Engineer: How does a nanobody grip a patch where acidic and basic side chains crowd around aromatic rings and a proline? That is the problem posed by this site on a bacterial HicB family antitoxin, from a type II toxin-antitoxin system.

The target sequence is: MATRKIDISYSESGHGWVARVTTTAPRKTSHVVRVSRAELERYGGGDVHELLRRSFEFLLDREANTSILPEFDLGTIERYFPEYRAAMKRS

The starting nanobody is: QVQLQESGGGLVQPGGSLRLSCAASGFTLSNANMSWVRQAPGEGREWVSSIYPSTGKAYYADSVKGRFTIARDNVKNTLYLLMDSLKSDDTAVYYCARHTKEGRLPSVSWGQGTQVTVSS

Backbone model:
Amino acid sequence: MATRKIDISYSESGHGWVARVTTTAPRKTSHVVRVSRAELERYGGGDVHELLRRSFEFLLDREANTSILPEFDLGTIERYFPEYRAAMKRS
Amino acid sequence: QVQLQESGGGLVQPGGSLRLSCAASGFTLSNANMSWVRQAPGEGREWVSSIYPSTGKAYYADSVKGRFTIARDNVKNTLYLLMDSLKSDDTAVYYCARHTKEGRLPSVSWGQGTQVTVSS
């Protein structure tokens, strides 16, 4: 069985990045996610693509893709899932 | 009106046990993302445990894994935190919290907290 399909495209915008993330189950969904440089640092630094991928793996472990907000700042995840920062900083 | 009322805290010796309760009203607890968060004197709030309705899975901070258990009683609409093998580092005010999305804006409702003191 293939892994979850999480398709990410992003571009640099101002002081951070704007990403479109598409997921497929239980149905195809698309999400716009804004990542600031401060948020990248808060959640472990490094590659923004990998942070986005791990973030959506985290969300999909906890809720259906249809429950993920259609547009949000990455830091919003921590407000809804208080363990998010700890999870992202662990490899 | 959403209300969360914690109880069950107290003074215990290291190695002891407590069961915290969080009585919920104004919503159905089994439909909500629920967590326990604690705050030691002079420190920020620290996440302890969460339980999520869509998967039913429970999650724990590394510092409490294997010692604490989060549980729900849907008949009584009450969230529990069962704490075993308590250590002095567990001393804190413990809050239960309800996490909701309202459209695109997440919100958190907190209880008043219950004090847990672990002292030799």
């Amino acid at each position: 069985m293939a892994t979850r399909k999480i398709d990410i495209s992003y571009s640099e915008s101002g002081h951070g990045w704007v990403a479109r993330v598409t997921t497929t189950a239980p149905r195809k969904t698309s999400h716009v996610v804004r990542v600031s440089r401060a948020e990248l640092e808060r959640y472990g630094g490094g590659d923004v693509h990998e942070l986005l991928r791990r973030s959506f793996e985290f969300l999909l472990d906890r809720e259906a893709n249809t429950s993920i907000l259609p547009e949000f700042d990455l830091g919003t995840i921590e407000r809804y899932f208080p363990e998010y920062r700890a999870a992202m900083k662990r490899s | 009106q959403v209300q969360l009322q914690e109880s069950g805290g107290g003074l215990v010796q290291p190695g002891g046990s407590l069961r915290l309760s969080c009585a919920a009203s104004g919503f159905t607890l089994s439909n909500a993302n629920m967590s326990w968060v604690r705050q030691a004197p002079g420190e920020g709030r620290e996440w302890v445990s969460s339980i999520y309705p869509s998967t039913g899975k429970a999650y724990y901070a590394d510092s409490v894994k294997g010692r604490f258990t989060i549980a729900r009683d849907n008949v009584k609409n009450t969230l529990y935190l069962l704490m075993d093998s308590l250590k002095s580092d567990d001393t804190a005010v413990y809050y239960c919290a309800r996490h909701t999305k309202e459209g695109r804006l997440p919100s958190v409702s907190w209880g008043q907290g219950t004090q847990v003191t672990v002292s030799s």

Analyst: All structures and binding changes here are computed rather than measured, reflecting how a structure prediction model rates each variant's interface. Numbering is sequential along each chain. Initially, the binder's CDR2 meets target R62 and E83, its framework W47 rests against target P82 and E83, and its CDR3 gathers around target Y80.

Engineer: The first candidate is S50->K + V108->Y, in CDR2 and CDR3. What happens?

Analyst: It is predicted to bind much more weakly. Binder S50 originally hydrogen-bonds to target E83, while V108 grazes target R79. Both replacements are bulkier and may crowd the interface, but the variant cannot be placed reliably, so its contacts are unknown.

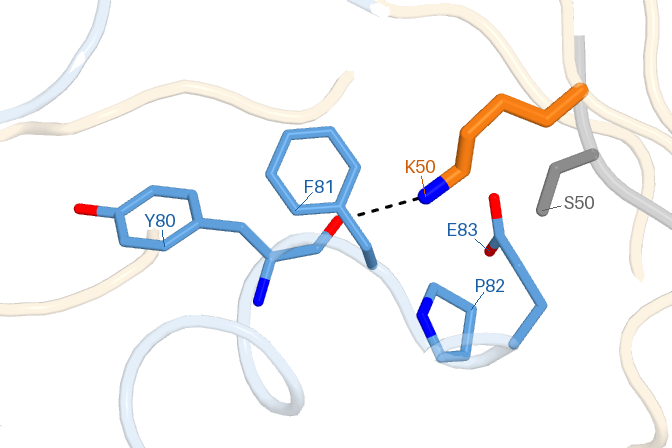
S50->K beside target Y80, F81, P82 and E83, with the old side chain gray, the new one orange and target residues blue. Dashes in these pictures mark polar contacts in a single prediction; some don't hold up in repeat predictions, and the text doesn't count them.

Engineer: What about R104->H in CDR3?

Analyst: Predicted binding is essentially unchanged. Arginine lies against target P70, and histidine touches both L69 and P70, suggesting that the arginine's charge contributes little. The starting design stays.

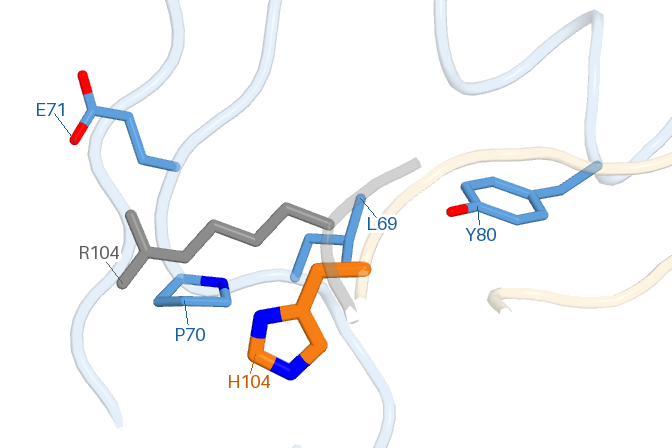
R104->H near target L69, P70, E71 and Y80.

Engineer: And T100->N, in the same loop?

Analyst: It is computed to be neutral and is not kept. Either side chain only brushes target Y80. Elsewhere, binder S54 loses its hydrogen bond to the target R62 backbone and binder K101 leaves target L69, at no apparent cost.

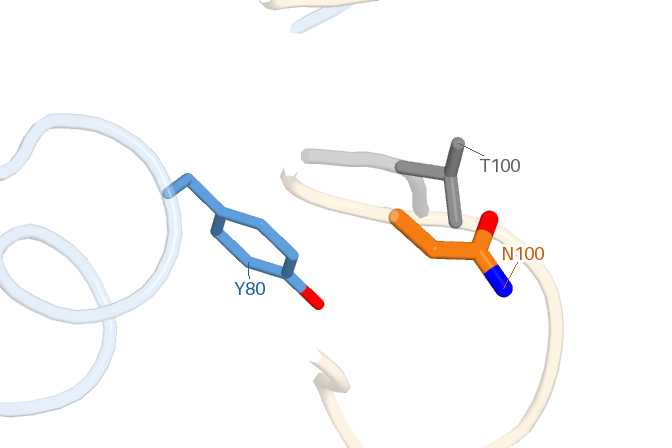
T100->N beside target Y80.

Engineer: How does T55->N + Y59->Q fare in CDR2?

Analyst: There is no clear predicted gain or loss. Both positions largely give up their packing against target R62, and binder S50 loses its bond to target E83. New hydrogen bonds may compensate, from binder N33 to the target Y80 backbone and from binder Y52 to target R62.

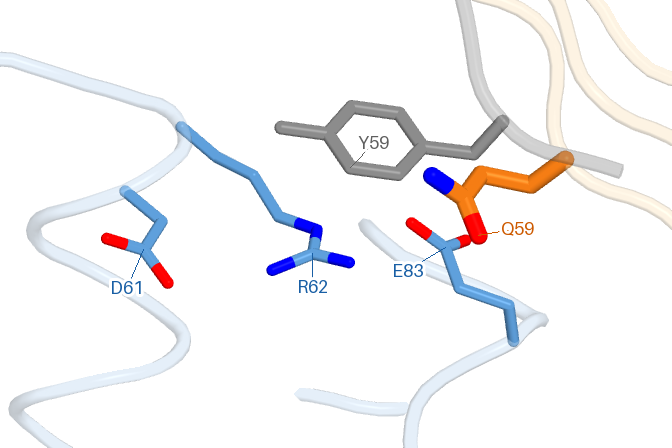
Y59->Q near target D61, R62 and E83.

Engineer: Suppose those positions take T55->V + Y59->P instead?

Analyst: Again, predicted binding holds level. Valine, similar in shape to threonine, stays against target R62. Proline contacts target E83 in place of R62, and the binder's S50 hydrogen bond disappears. Both positions seem tolerant, but neither pair is carried forward.

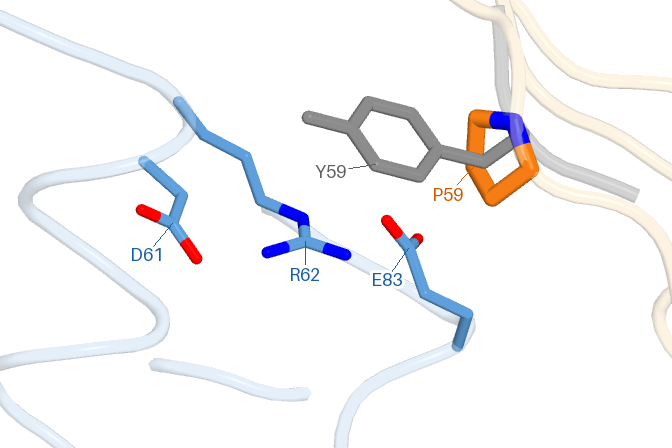
Y59->P near target D61, R62 and E83.

Engineer: What does S54->N + T100->S do, across CDR2 and CDR3?

Analyst: It is expected neither to help nor to hurt. Asparagine drops the serine's hydrogen bond to the target R62 backbone, which again looks dispensable. Position 100 still skims target Y80, and binder K101 loses contact with target L69.

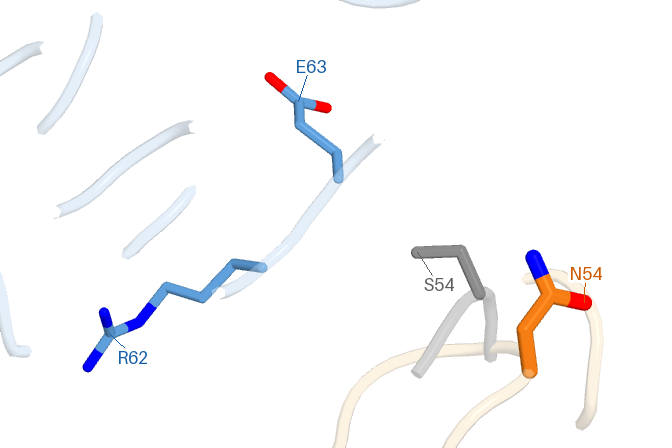
S54->N beside target R62 and E63.

Engineer: And N31->D + T100->V, which brings in CDR1?

Analyst: That candidate is predicted to bind about equally well. Position 31 has no persistent target contact in either form, so the new charge has no partner, and valine only grazes target Y80, as threonine does. The starting nanobody remains the best design so far.

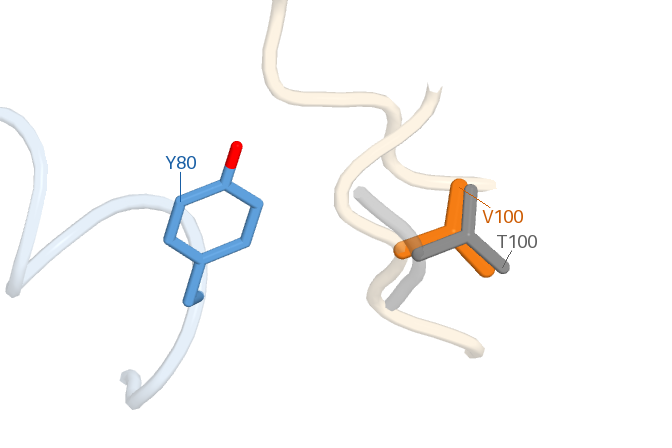
T100->V beside target Y80.

Engineer: How about N33->S + K101->R, in CDR1 and CDR3?

Analyst: The pair is computed to be unfavorable. Binder N33 lightly touches target Y80 and F81. Binder K101 has more to lose on the target: a salt bridge to E63, a hydrogen bond to the S67 backbone, and packing against L69 and Y80. With no dependable structure for the variant, the cause stays open.

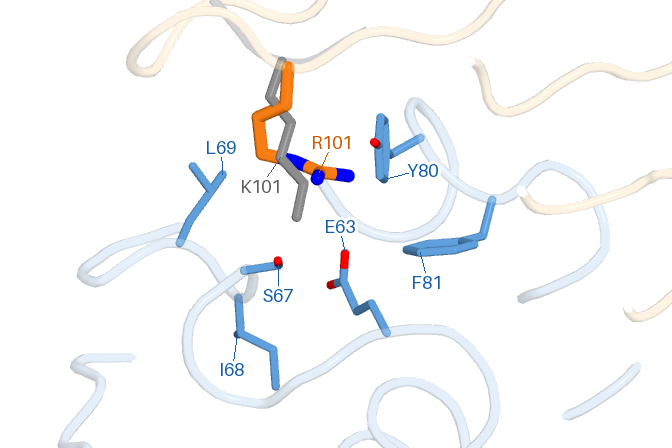
K101->R, laid onto the earlier design's pose, among target E63, S67, L69 and Y80.

Engineer: What comes of K101->Y + R104->L, both in CDR3?

Analyst: A predicted loss. Tyrosine cannot reproduce the lysine's salt bridge to target E63, which is one plausible reason. However, leucine also replaces the arginine touching target P70, and the new arrangement is too uncertain to interpret.

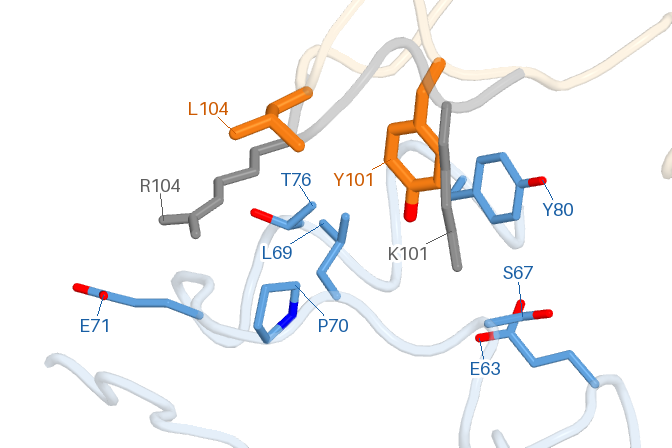
K101->Y + R104->L near target E63, S67, P70 and Y80.

Engineer: Staying in that loop, what about R104->G + P106->V?

Analyst: It is predicted to bind more tightly and becomes the best design so far. Glycine gives up target P70 and just brushes L69. Valine keeps the proline's packing against target T76 and Y80, adds R79, and hydrogen-bonds to R79 through its backbone. Adding glycine and removing proline may let the loop settle closer, though neither mutation can be credited alone.

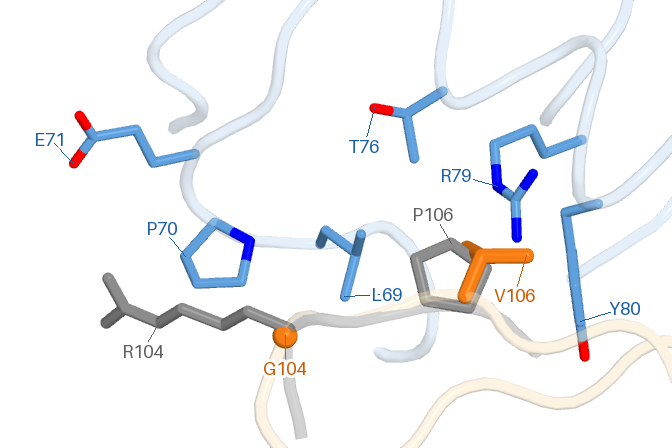
R104->G + P106->V near target L69, P70, T76, R79 and Y80.

Engineer: On that background, what does T100->V + L105->D do in CDR3?

Analyst: It brings a predicted gain, and both mutations are kept. Leucine has no lasting target contact, whereas aspartate forms a salt bridge with target R79. That pairing plausibly matters, since position 100 still hardly reaches target Y80, but no candidate isolates it. Meanwhile, binder S50 and V106 lose their hydrogen bonds to the target, and binder N33 shifts its bond to the backbone of target Y80.

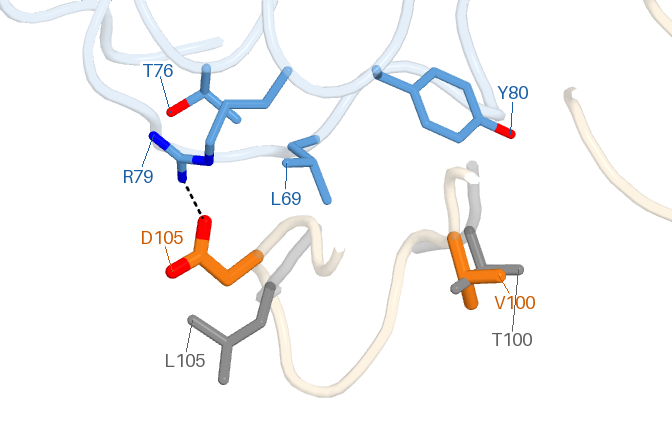
T100->V + L105->D near target L69, T76, R79 and Y80.

Engineer: What happens with K101->R alone?

Analyst: It is predicted to bind worse, so lysine stays. Arginine makes the same kinds of contact with target E63, S67, L69 and Y80, so the contacts do not explain the result. Perhaps its broad, flat tip fits less comfortably than lysine's compact ammonium group.

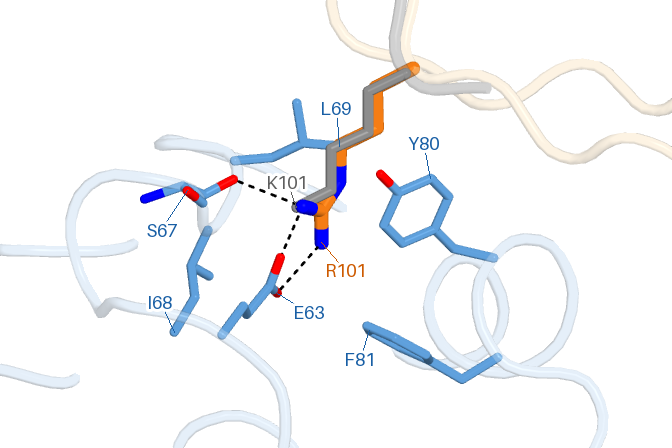
K101->R among target E63, S67, L69 and Y80.

Engineer: And N33->D + Y59->R, in CDR1 and CDR2?

Analyst: That is a large predicted loss. Tyrosine lies against target R62 and E83, whereas arginine puts a positive charge beside R62, probably causing repulsion. Aspartate still hydrogen-bonds to target Y80, but no longer to its backbone, and may be costly to bury. Binder Y52 also loses its packing against target E83. Either mutation could be responsible.

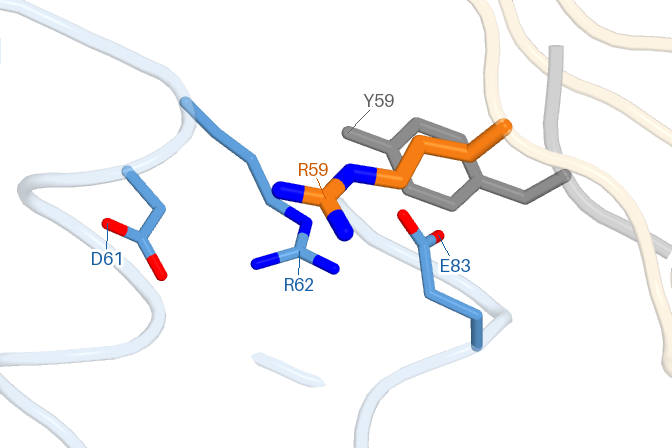
Y59->R near target D61, R62 and E83.

Engineer: How does K101->R + V106->I compare with the best design so far?

Analyst: It is expected to hurt substantially. Arginine retains the lysine's partners, and isoleucine retains target T76, R79 and Y80, even regaining the backbone hydrogen bond to R79. Binder T55 gains contact with target R62, while binder N33 loses its bond to the target Y80 backbone. These shifts hardly explain so large a drop, though K101->R is already computed to be unfavorable alone.

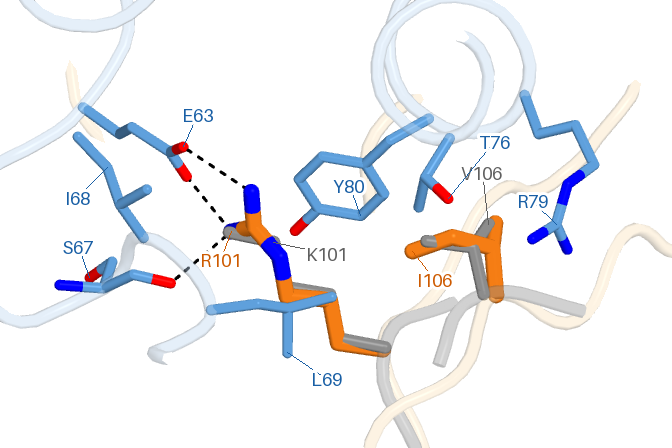
K101->R + V106->I near target E63, S67, T76, R79 and Y80.

Engineer: What about N33->L in CDR1?

Analyst: This single mutation is computed to be favorable and is carried forward. Asparagine touches target Y80 and hydrogen-bonds to its backbone. Leucine gives up that bond but spreads across target Y80, F81 and P82, suggesting that these rings reward nonpolar cover. Binder Y52 gains packing and a hydrogen bond with target R62, and binder V106 recovers its backbone bond to target R79, although binder K101 leaves target L69.

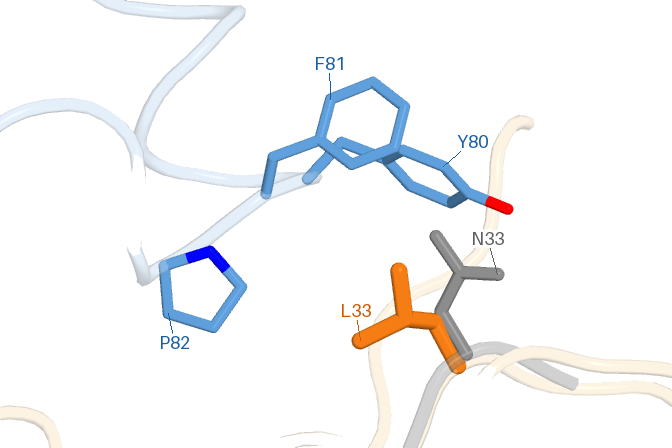
N33->L beside target Y80, F81 and P82.

Engineer: And S50->K by itself, in CDR2?

Analyst: It is predicted to bind far more weakly, so serine stays. Serine now only skims target P82 and E83. Lysine forms a salt bridge with E83 but also approaches the positive target R62. Binder Y52 loses its hydrogen bonds to both, and binder L33 comes off target P82. The new ion pair apparently cannot repay that disruption.

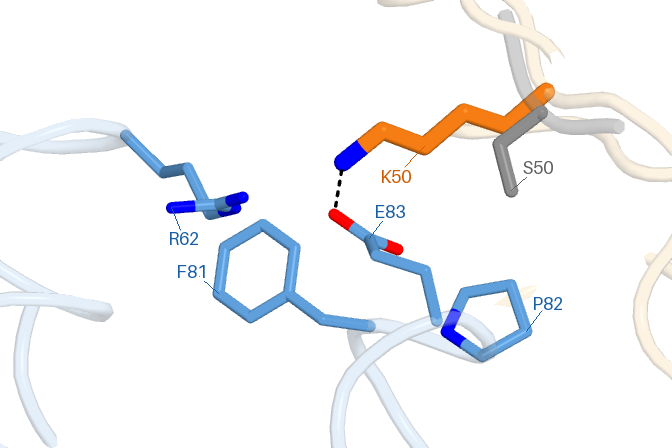
S50->K among target R62, F81, P82 and E83.

Engineer: Which design comes out best overall?

Analyst: The one carrying N33->L + T100->V + R104->G + L105->D + P106->V. It is predicted to bind much more tightly than the start, with a confidently modelled interface.

Its sequence is: QVQLQESGGGLVQPGGSLRLSCAASGFTLSNALMSWVRQAPGEGREWVSSIYPSTGKAYYADSVKGRFTIARDNVKNTLYLLMDSLKSDDTAVYYCARHVKEGGDVSVSWGQGTQVTVSS

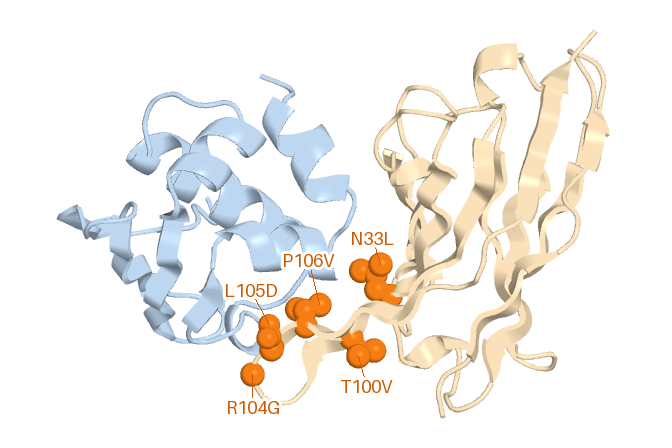
The whole final complex, with the target pale blue, the binder pale orange and side chains that differ from the start as orange spheres.

Engineer: So what does this target want from a binder?

Analyst: The predictions favor a nonpolar center ringed by matched charges. Binder L33 covers target Y80, F81 and P82, supported by the binder's W47, Y52 and H99 rings. Valine at binder 106, accompanied by glycine at 104, lies against target T76, R79 and Y80, with binder V108 also touching R79. Binder Y52 hydrogen-bonds to target R62 and E83, and binder H99 to the target R79 backbone. Around them, binder K101, D105 and framework D62 pair with target E63, R79 and R90, respectively.

Binder positions 31, 54, 55 and 100 appear tolerant of the replacements tried, as does 59 of uncharged ones. The predictions favor keeping lysine at 101, even over arginine, and a small serine over lysine at 50. They disfavor combining aspartate at 33 with arginine at 59, and suggest keeping added positive charge away from target R62, even where neighboring E83 offers a salt bridge.